Designing a nanobody against a Holophaga antibiotic biosynthesis monooxygenase

The starting nanobody sits across a helical patch of its target, an antibiotic biosynthesis monooxygenase from Holophaga, and reaches toward a neighbouring loop and strand. All structures and outcomes here are computed, and none is measured at the bench.

Target: MIAIVANLHARPGEAPGLEAALRTMVRESCQEPGTLAYGFCREGDAFVVTEYYADESACKAHSEGPALKAFFGKAAPLLADAPVIFQAPLVDGFGFGAPKAH

Starting nanobody: QVQLQESGGGVVGPGGSLRLACAFSGRTFNIFLLAWFRQTPGEERDFVAAILDPLGHTSYGDFVEGRFTITRDNAKNTVNLQMNFLKPEDTADYYCAAAVWRGGHMADTYWGQGTQVTVSS

Predicted structure:
């Protein structure tokens, strides 16, 4: 299982647009078989995205997939700074086998 | 630690084309994002285009309207901007930028010195 935490920072006034793009990303990622969880939170212009993948193959499929391609196309102009991304194998946790609801 | 050098700027008539190139050198292994920006005197920098390296996903500023294409040349270690159907409002200094992983809070961003594009009527 692979975990990703991405820190995004919107330009002043662009946070609503970035939120809309992330909401679309959540809906599209829900359709990906190997994407176990995908969510985000927002405080002002700061966003944190949390992502969990079954294995490296699932993570690669997401990274090369249409959902991320569409997100980057819309979101990159809205960012104040480059994203800060942490990616590692999950060491321990629970709740990742639950059926997705959408 | 990363040096960037732009080339390909010049003078062209309206509707013309130019190809900008940005060559990278130094410690380039942590680059994850490559971009082009532009600036006119008295204005802030405008986002032109970006590409995720090595994934290849692209993004463009709204004013590009399909006229520009960003590409990565792994063999030459360059990022290129093909500019078609140029308009007088595209006249600016064009800057290449690279974002490099640092960890912690923000990535380090490195900039080139710029290349002038002039679209004369």
């Amino acid at each position: 299982m692979i975990a990703i935490v991405a820190n995004l920072h919107a330009r002043p006034g662009e946070a609503p647009g970035l939120e809309a793009a992330l909401r679309t990303m959540v809906r599209e990622s829900c359709q990906e078989p190997g994407t176990l969880a995908y969510g985000f939170c927002r405080e002002g212009d700061a966003f944190v995205v949390t992502e969990y993948y079954a294995d490296e193959s699932a993570c690669k499929a997401h990274s090369e997939g249409p959902a991320l391609k569409a997100f980057f196309g819309k979101a990159a102009p809205l960012l104040a700074d480059a994203p800060v991304i942490f990616q590692a194998p999950l060491v321990d946790g629970f709740g990742f086998g639950a059926p997705k609801a959408h | 630690q990363v040096q960037l050098q732009e080339s390909g700027g010049g003078v062209v008539g309206p509707g013309g084309s130019l190809r900008l190139a940005c060559a990278f050198s130094g410690r380039t292994f942590n680059i994850f994002l490559l971009a082009w920006f532009r600036q006119t005197p008295g204005e802030e920098r405008d986002f032109v285009a970006a590409i995720l390296d090595p994934l290849g996903h692209t993004s463009y500023g709204d004013f590009v309207e399909g006229r520009f294409t960003i590409t990565r040349d792994n063999a030459k270690n360059t990022v290129n901007l093909q500019m078609n159907f140029l308009k007088p409002e595209d006249t600016a200094d064009y800057y290449c930028a690279a974002a490099v992983w640092r960890g912690g809070h923000m990535a380090d961003t490195y900039w080139g010195q710029g290349t002038q594009v002039t679209v004369s009527s």

Numbering is sequential along each chain, not by an antibody scheme. Binder L33, A50, L52, H57 and S59 gather around the target's helical F72, with H57 and S59 also hydrogen bonding to target backbone. Binder L55 lies against target S63, and framework F47 covers A76 and P77. Further along, F32 of CDR1 rests on target loop residues A82 and P83, and W101 of CDR3 on the strand residue I85. Each round edits the best design so far, the incumbent.

1. The edits are P54->V/H57->S/W101->F. In CDR2, P54 has no lasting contact, while H57 bonds to the backbone of target S63 and lies against E64, L68, K69 and F72. W101 rests on target I85. The variant is a poorer predicted binder and is set aside. The model cannot place it reliably; trimming two contacting rings at once may remove too much support.

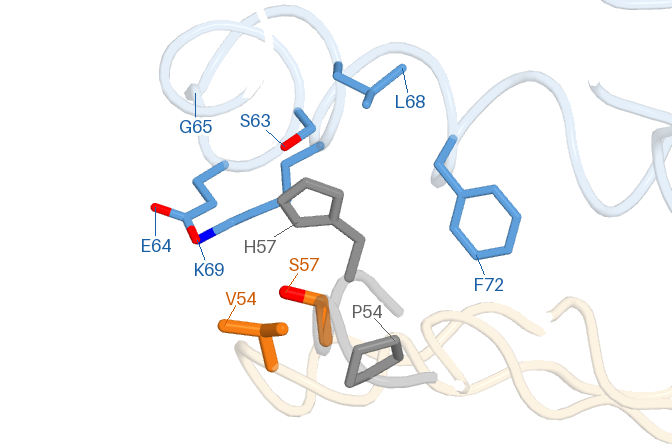
Binder edits H57->S and P54->V, with old side chains gray and new ones orange, beside target S63, E64, K69 and F72 in blue. Here and below, any dashes link polar atoms that lie close in one sampled model; the discussion ignores those that don't recur across predictions.

2. H105->Y/A107->S alters CDR3, where H105 grazes target V84 and A107 grazes A82 and V84. The modelled interface improves greatly, and this becomes the incumbent. Y105 now lies against target F86, and S107 hydrogen bonds to the backbone of P83. Aromatic packing and a small polar side chain probably give CDR3 a hold along the strand, though their separate shares are unknown.

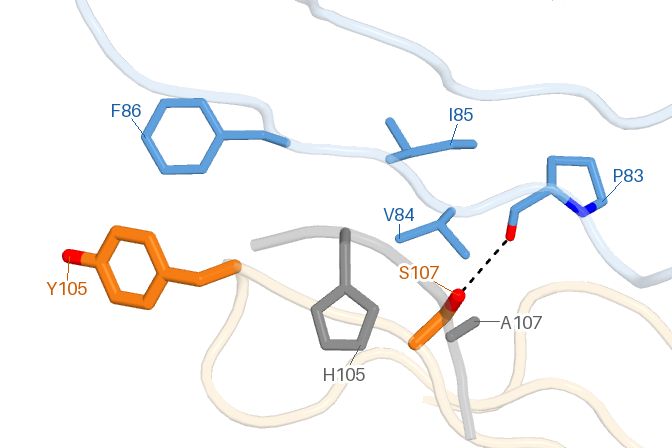
H105->Y and A107->S near target P83 to F86, with the old binder superposed on the new pose.

3. In L52->I/G104->P, the leucine belongs to the cluster around target F72, and the CDR3 glycine just brushes Q87. The pair is predicted to be strongly deleterious and is dropped. No dependable pose emerges. Proline could restrict the backbone next to Y105, or the branched isoleucine could fit badly against F72.

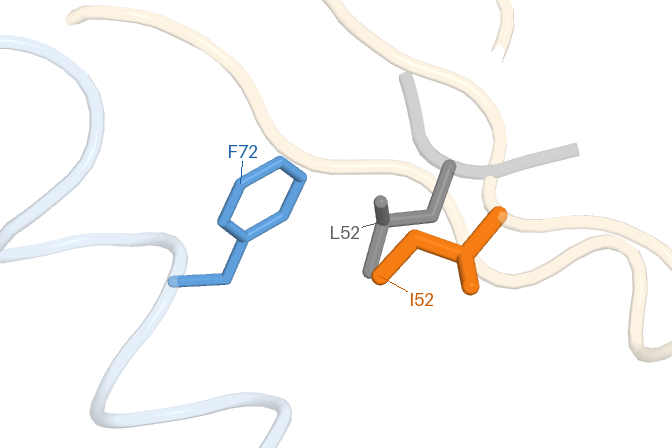
L52->I beside target F72.

4. Next comes F32->Y/L33->Y/P54->V/A99->T. By now F32 only skims target P83 and I85; L33 contacts F72, P54 has no regular partner, and A99 grazes A82. The variant outperforms the incumbent in silico and replaces it. Y32 settles on target I85, Y33 spans F72, A82 and P83, and T99 bonds to the P83 backbone, while V54 stays uninvolved. In the framework, F37 reaches target A80 and D81, and D46 forms a salt bridge with R11, although H57 lets go of E64. Joining the helix and loop patches is a plausible source of the gain.

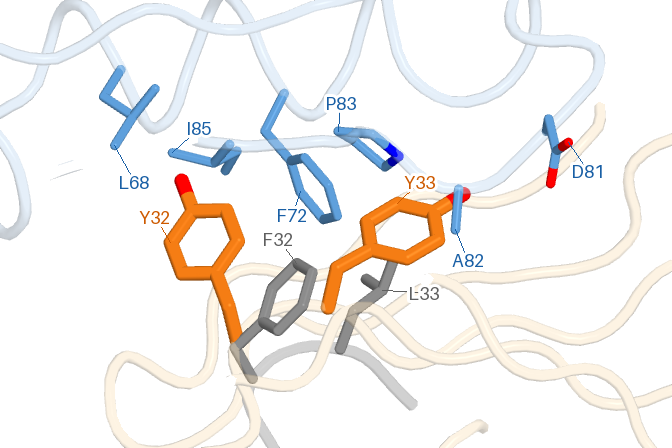
L33->Y and F32->Y among target F72, A82, P83 and I85.

5. The set is Y33->L/I51->F/A97->T/W101->Y. Y33 bridges target F72, A82 and P83, and W101 sits on I85; I51 and A97 are marginal to F72 and A82, respectively. The result is inferior by the score, so the incumbent stays. L33 reaches only F72, Y101 leaves I85 and merely skims Q87, and F51 and T97 add nothing. The T99 bond and F37 packing also disappear, suggesting a looser hold on the target loop.

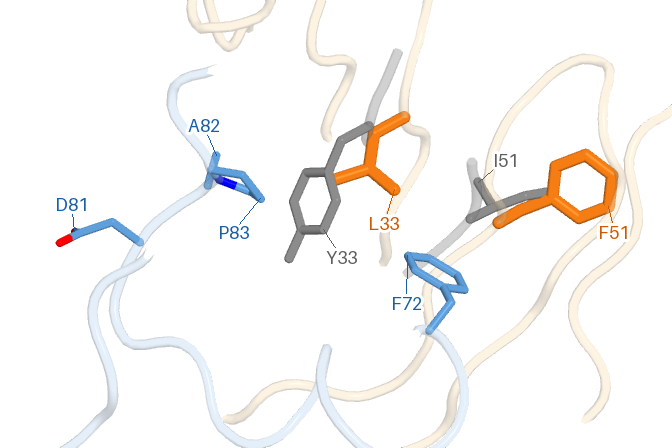
Y33->L and I51->F near target F72, A82 and P83.

6. Y32->W/Y33->H/L52->F changes the residue on target I85, the bridge from F72 to A82 and P83, and another F72 contact. The modelled interface deteriorates sharply, and the edits are discarded. With the pose uncertain, I can only suggest that the larger rings crowd the site or that histidine covers it less well than tyrosine.

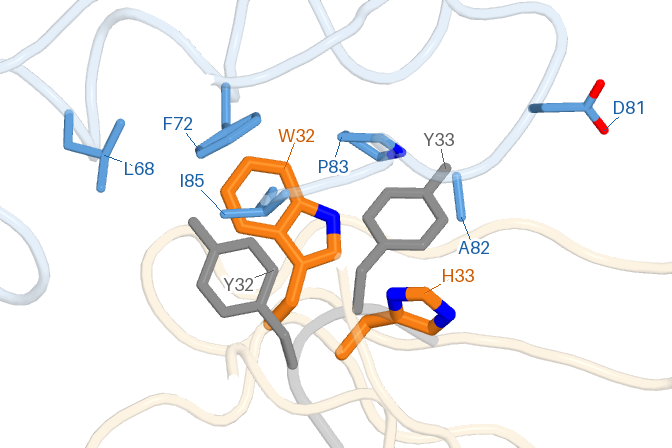
Y33->H and Y32->W near target F72, A82, P83 and I85.

7. With H57->A/G104->E/T109->A, the main contact at stake is H57, bonded to the target S63 backbone and lying on K69 and F72. G104 has no stable partner, and T109 skims D81 to V84. This is a better predicted binder and the new incumbent. A57 retains only F72, while E104 and A109 make glancing contacts. Binder R45 gains a backbone hydrogen bond to target R11, but F37 leaves D81, L55 leaves S63, and S59 loses its bond to F72. The contacts do not readily explain the gain, though the histidine appears dispensable here.

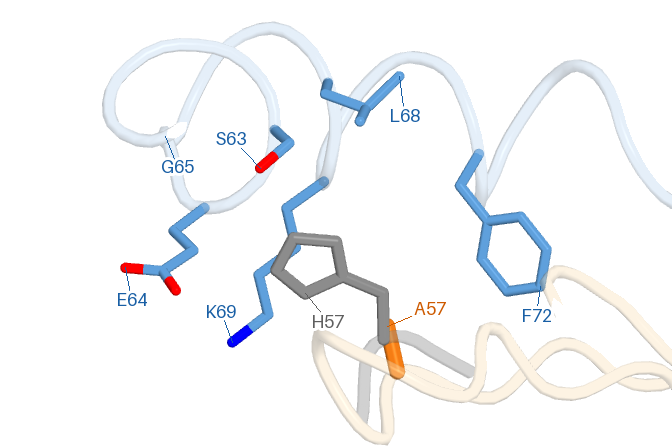
H57->A beside target S63, K69 and F72.

8. W101->F/M106->R concerns two CDR3 residues on the strand, W101 against target I85 and Q87, and M106 against F86. The change is predicted to be neutral and is not adopted. F101 keeps I85 and R106 keeps F86, presumably because arginine's long aliphatic stem can stand in for methionine. Framework contacts with target A80 and P12 lapse at no evident cost.

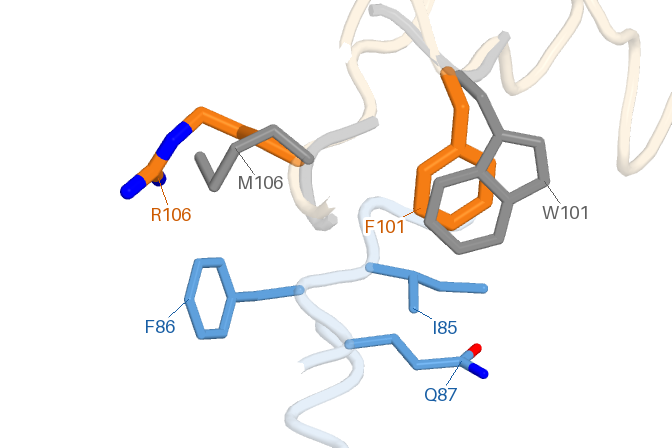
M106->R and W101->F along target I85, F86 and Q87.

9. The round combines Y33->S/L55->F/D108->R. Y33 covers target F72, A82 and P83, L55 now lies on E64 and K69, and D108 brushes V84. The variant underperforms badly in silico, leaving the incumbent in place. Its placement is unreliable. Serine is too short to span the tyrosine's patch, which may matter, but the other edits could contribute.

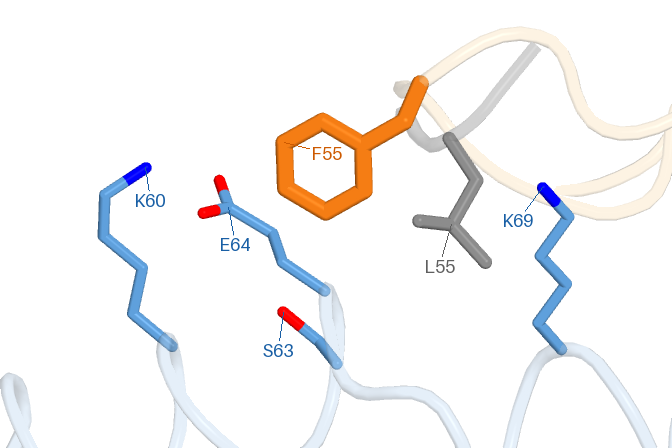
L55->F near target S63, E64 and K69, with the variant superposed on the earlier design's pose.

10. Y33->M/A57->V/T99->V involves the same bridging tyrosine, the alanine on target F72, and the threonine that bonds to and rests on P83. It yields a much poorer predicted binder, which is rejected. M33 holds only F72, V57 adds K69, and V99, lacking a hydroxyl, contacts A82 instead of P83. S59 gains packing on target G73, but framework contacts with A80, D81 and R11 are lost. As in round 5, release of the loop around P83 looks the likely cause.

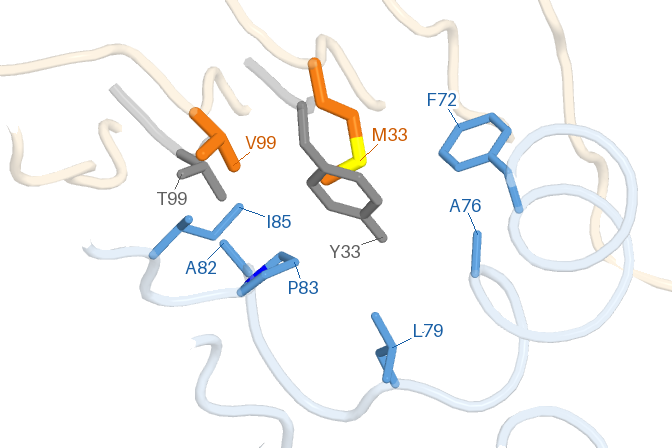
Y33->M and T99->V near target F72, A82 and P83.

11. A50->I/A57->V enlarges two CDR2 alanines that both contact target F72. The outcome is far inferior by the score, and both alanines stay. I50 meets target A76 and V57 meets K69, but neither holds F72, and S59 loses its packing there too. The added bulk probably pushes CDR2 off the ring.

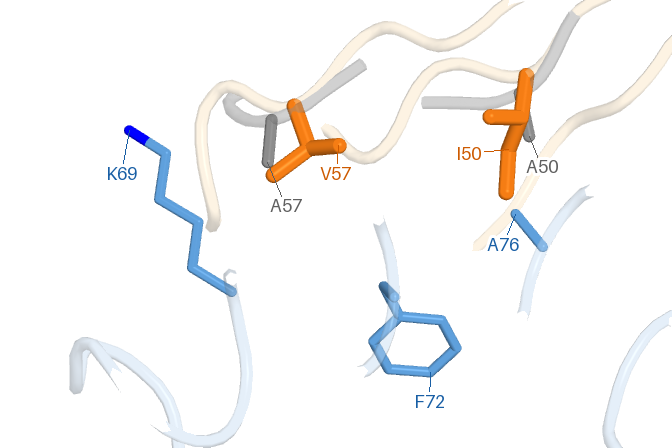
A50->I and A57->V around target K69, F72 and A76.

12. The edits are Y33->R/Y105->F/S107->G. Y33 spans target F72, A82 and P83. Y105 now lies along F86 to P89, and the main chains of Y105 and S107 pair with target Q87 and I85, respectively. The set is predicted to be highly deleterious and is not kept. The model finds no convincing arrangement. Glycine may loosen the strand pairing, and arginine may suit the nonpolar patch poorly; the lost Y105 hydroxyl cannot be judged separately.

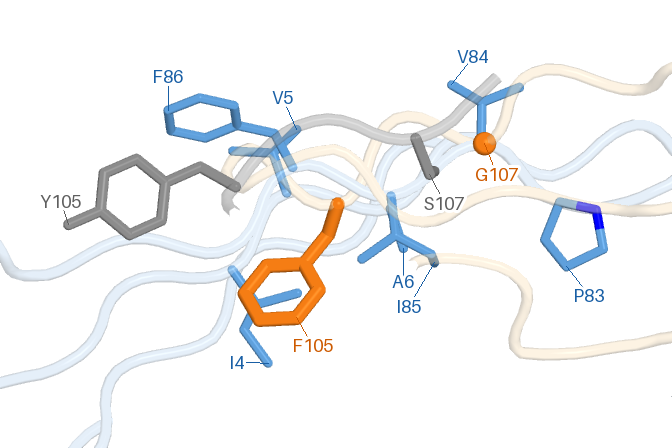
Y105->F and S107->G near target P83 to F86, with the variant superposed on the earlier design's pose.

13. T28->I/W101->F/R102->V/M106->R repeats the round 8 pair, at residues contacting target I85, Q87 and F86, and adds two positions with no persistent contact. The modelled interface improves, and all four edits are carried forward. F101 and R106 again hold I85 and F86, while the R45 bond to target R11 goes. Since that pair alone was neutral, I28 or V102 seems to make the difference, perhaps in concert with it. Neither engages the target, so the contacts leave the reason open.

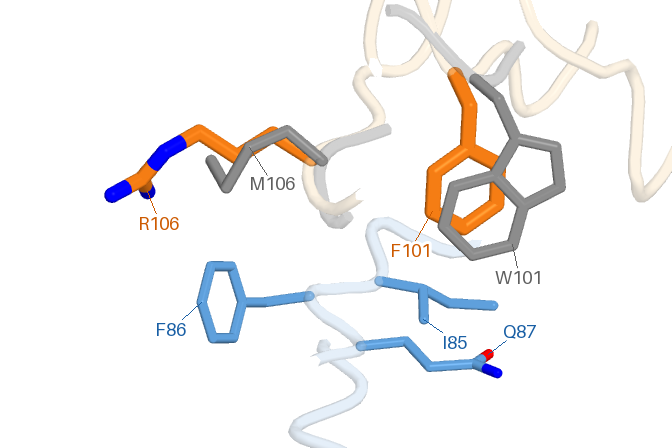
M106->R and W101->F against target I85, F86 and Q87.

14. In Y32->D/L52->M/T58->V/D108->N, Y32 rests on target I85 and L52 on F72, while T58 and D108 only graze F72 and V84, respectively. The variant performs on a par with the incumbent in silico and is passed over. D32 all but leaves I85, M52 preserves the F72 contact, and V58 and N108 remain peripheral. V54 gains target E64 and L55 gains L68 and F72, while S59 loses its bond to G73. Gains on the helix may offset the losses.

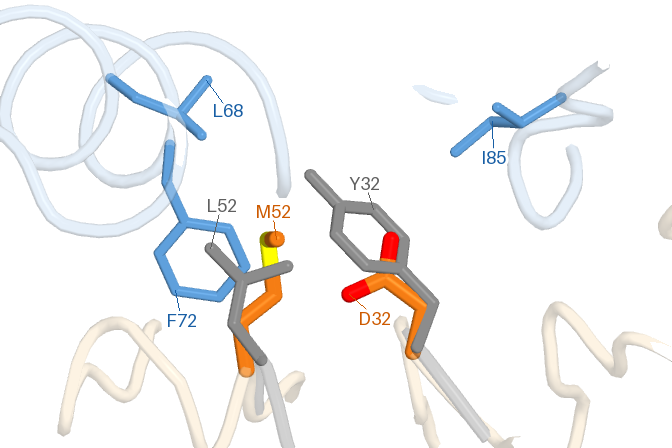
L52->M and Y32->D near target L68, F72 and I85.

15. A57->V/D108->L replaces the alanine on target F72 and the aspartate at the fringe of V84. The score is essentially unchanged, and the incumbent holds. V57 contacts both K69 and F72, L108 stays marginal, and R106 slips off target F86. Valine thus seems tolerable at 57, which points toward the accompanying edits in rounds 10 and 11, albeit on an earlier background.

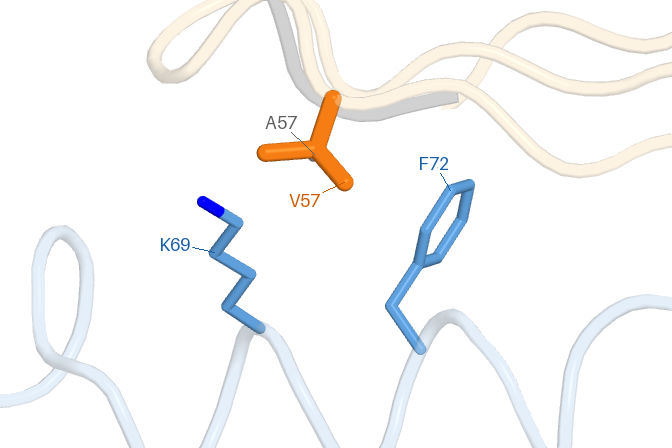
A57->V beside target K69 and F72.

16. Y33->R/S107->N alters the bridge across target F72, A82 and P83, together with the serine bonded to the I85 backbone. The variant is a far poorer predicted binder and is discarded. Its pose cannot be trusted. A charge on the nonpolar patch or a larger side chain against the strand could each be responsible.

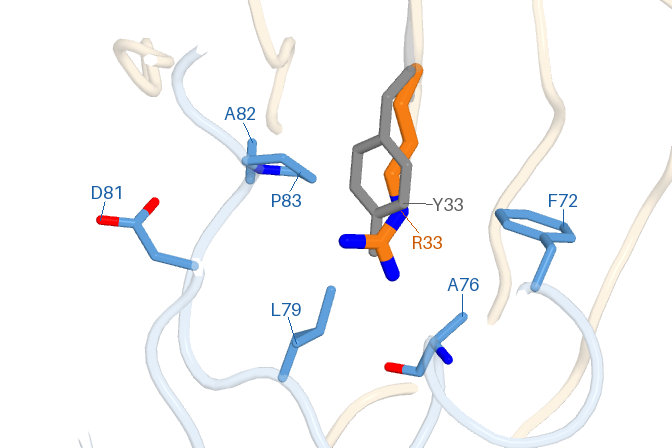
Y33->R near target F72, A82 and P83, with the variant superposed on the earlier design's pose.

The best design is that of round 13, which accumulates the edits of rounds 2, 4, 7 and 13. It is a far better predicted binder than the start, and its interface is modelled with confidence.

Final nanobody: QVQLQESGGGVVGPGGSLRLACAFSGRIFNIYYLAWFRQTPGEERDFVAAILDVLGATSYGDFVEGRFTITRDNAKNTVNLQMNFLKPEDTADYYCAATVFVGEYRSDAYWGQGTQVTVSS

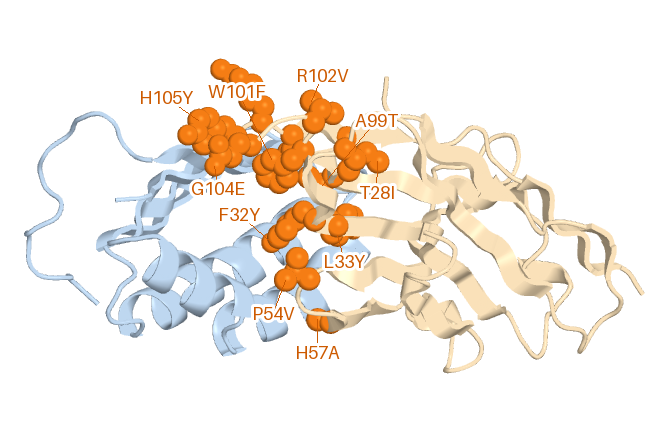
The final complex, with the target pale blue, the binder pale orange and side chains differing from the start as orange spheres.

The predictions favor a binder that encloses target F72, holds the loop at A82 and P83, and pairs with the strand at I85 and Q87. Around F72 they favor a small residue at binder position 50, alanine or valine at 57, and leucine or methionine at 52. Tyrosine at 33 links that cluster to the loop, where the T99 hydroxyl can bond to the P83 backbone. Every variant replacing Y33 scores worse, though each carries other edits too.

Along the strand, the models favor Y105 lying over target F86 to P89, a small polar S107, and phenylalanine or tryptophan at 101 against I85. The framework supports this with F47 on target A76 and P77, D46 paired with R11, and W111 on D81. Binder positions 32, 106 and 108 look more forgiving. On these predictions, avoid bulk at 50, short or charged residues at 33, loss of the hydroxyl at 99, and edits likely to disturb the CDR3 backbone where it meets the strand.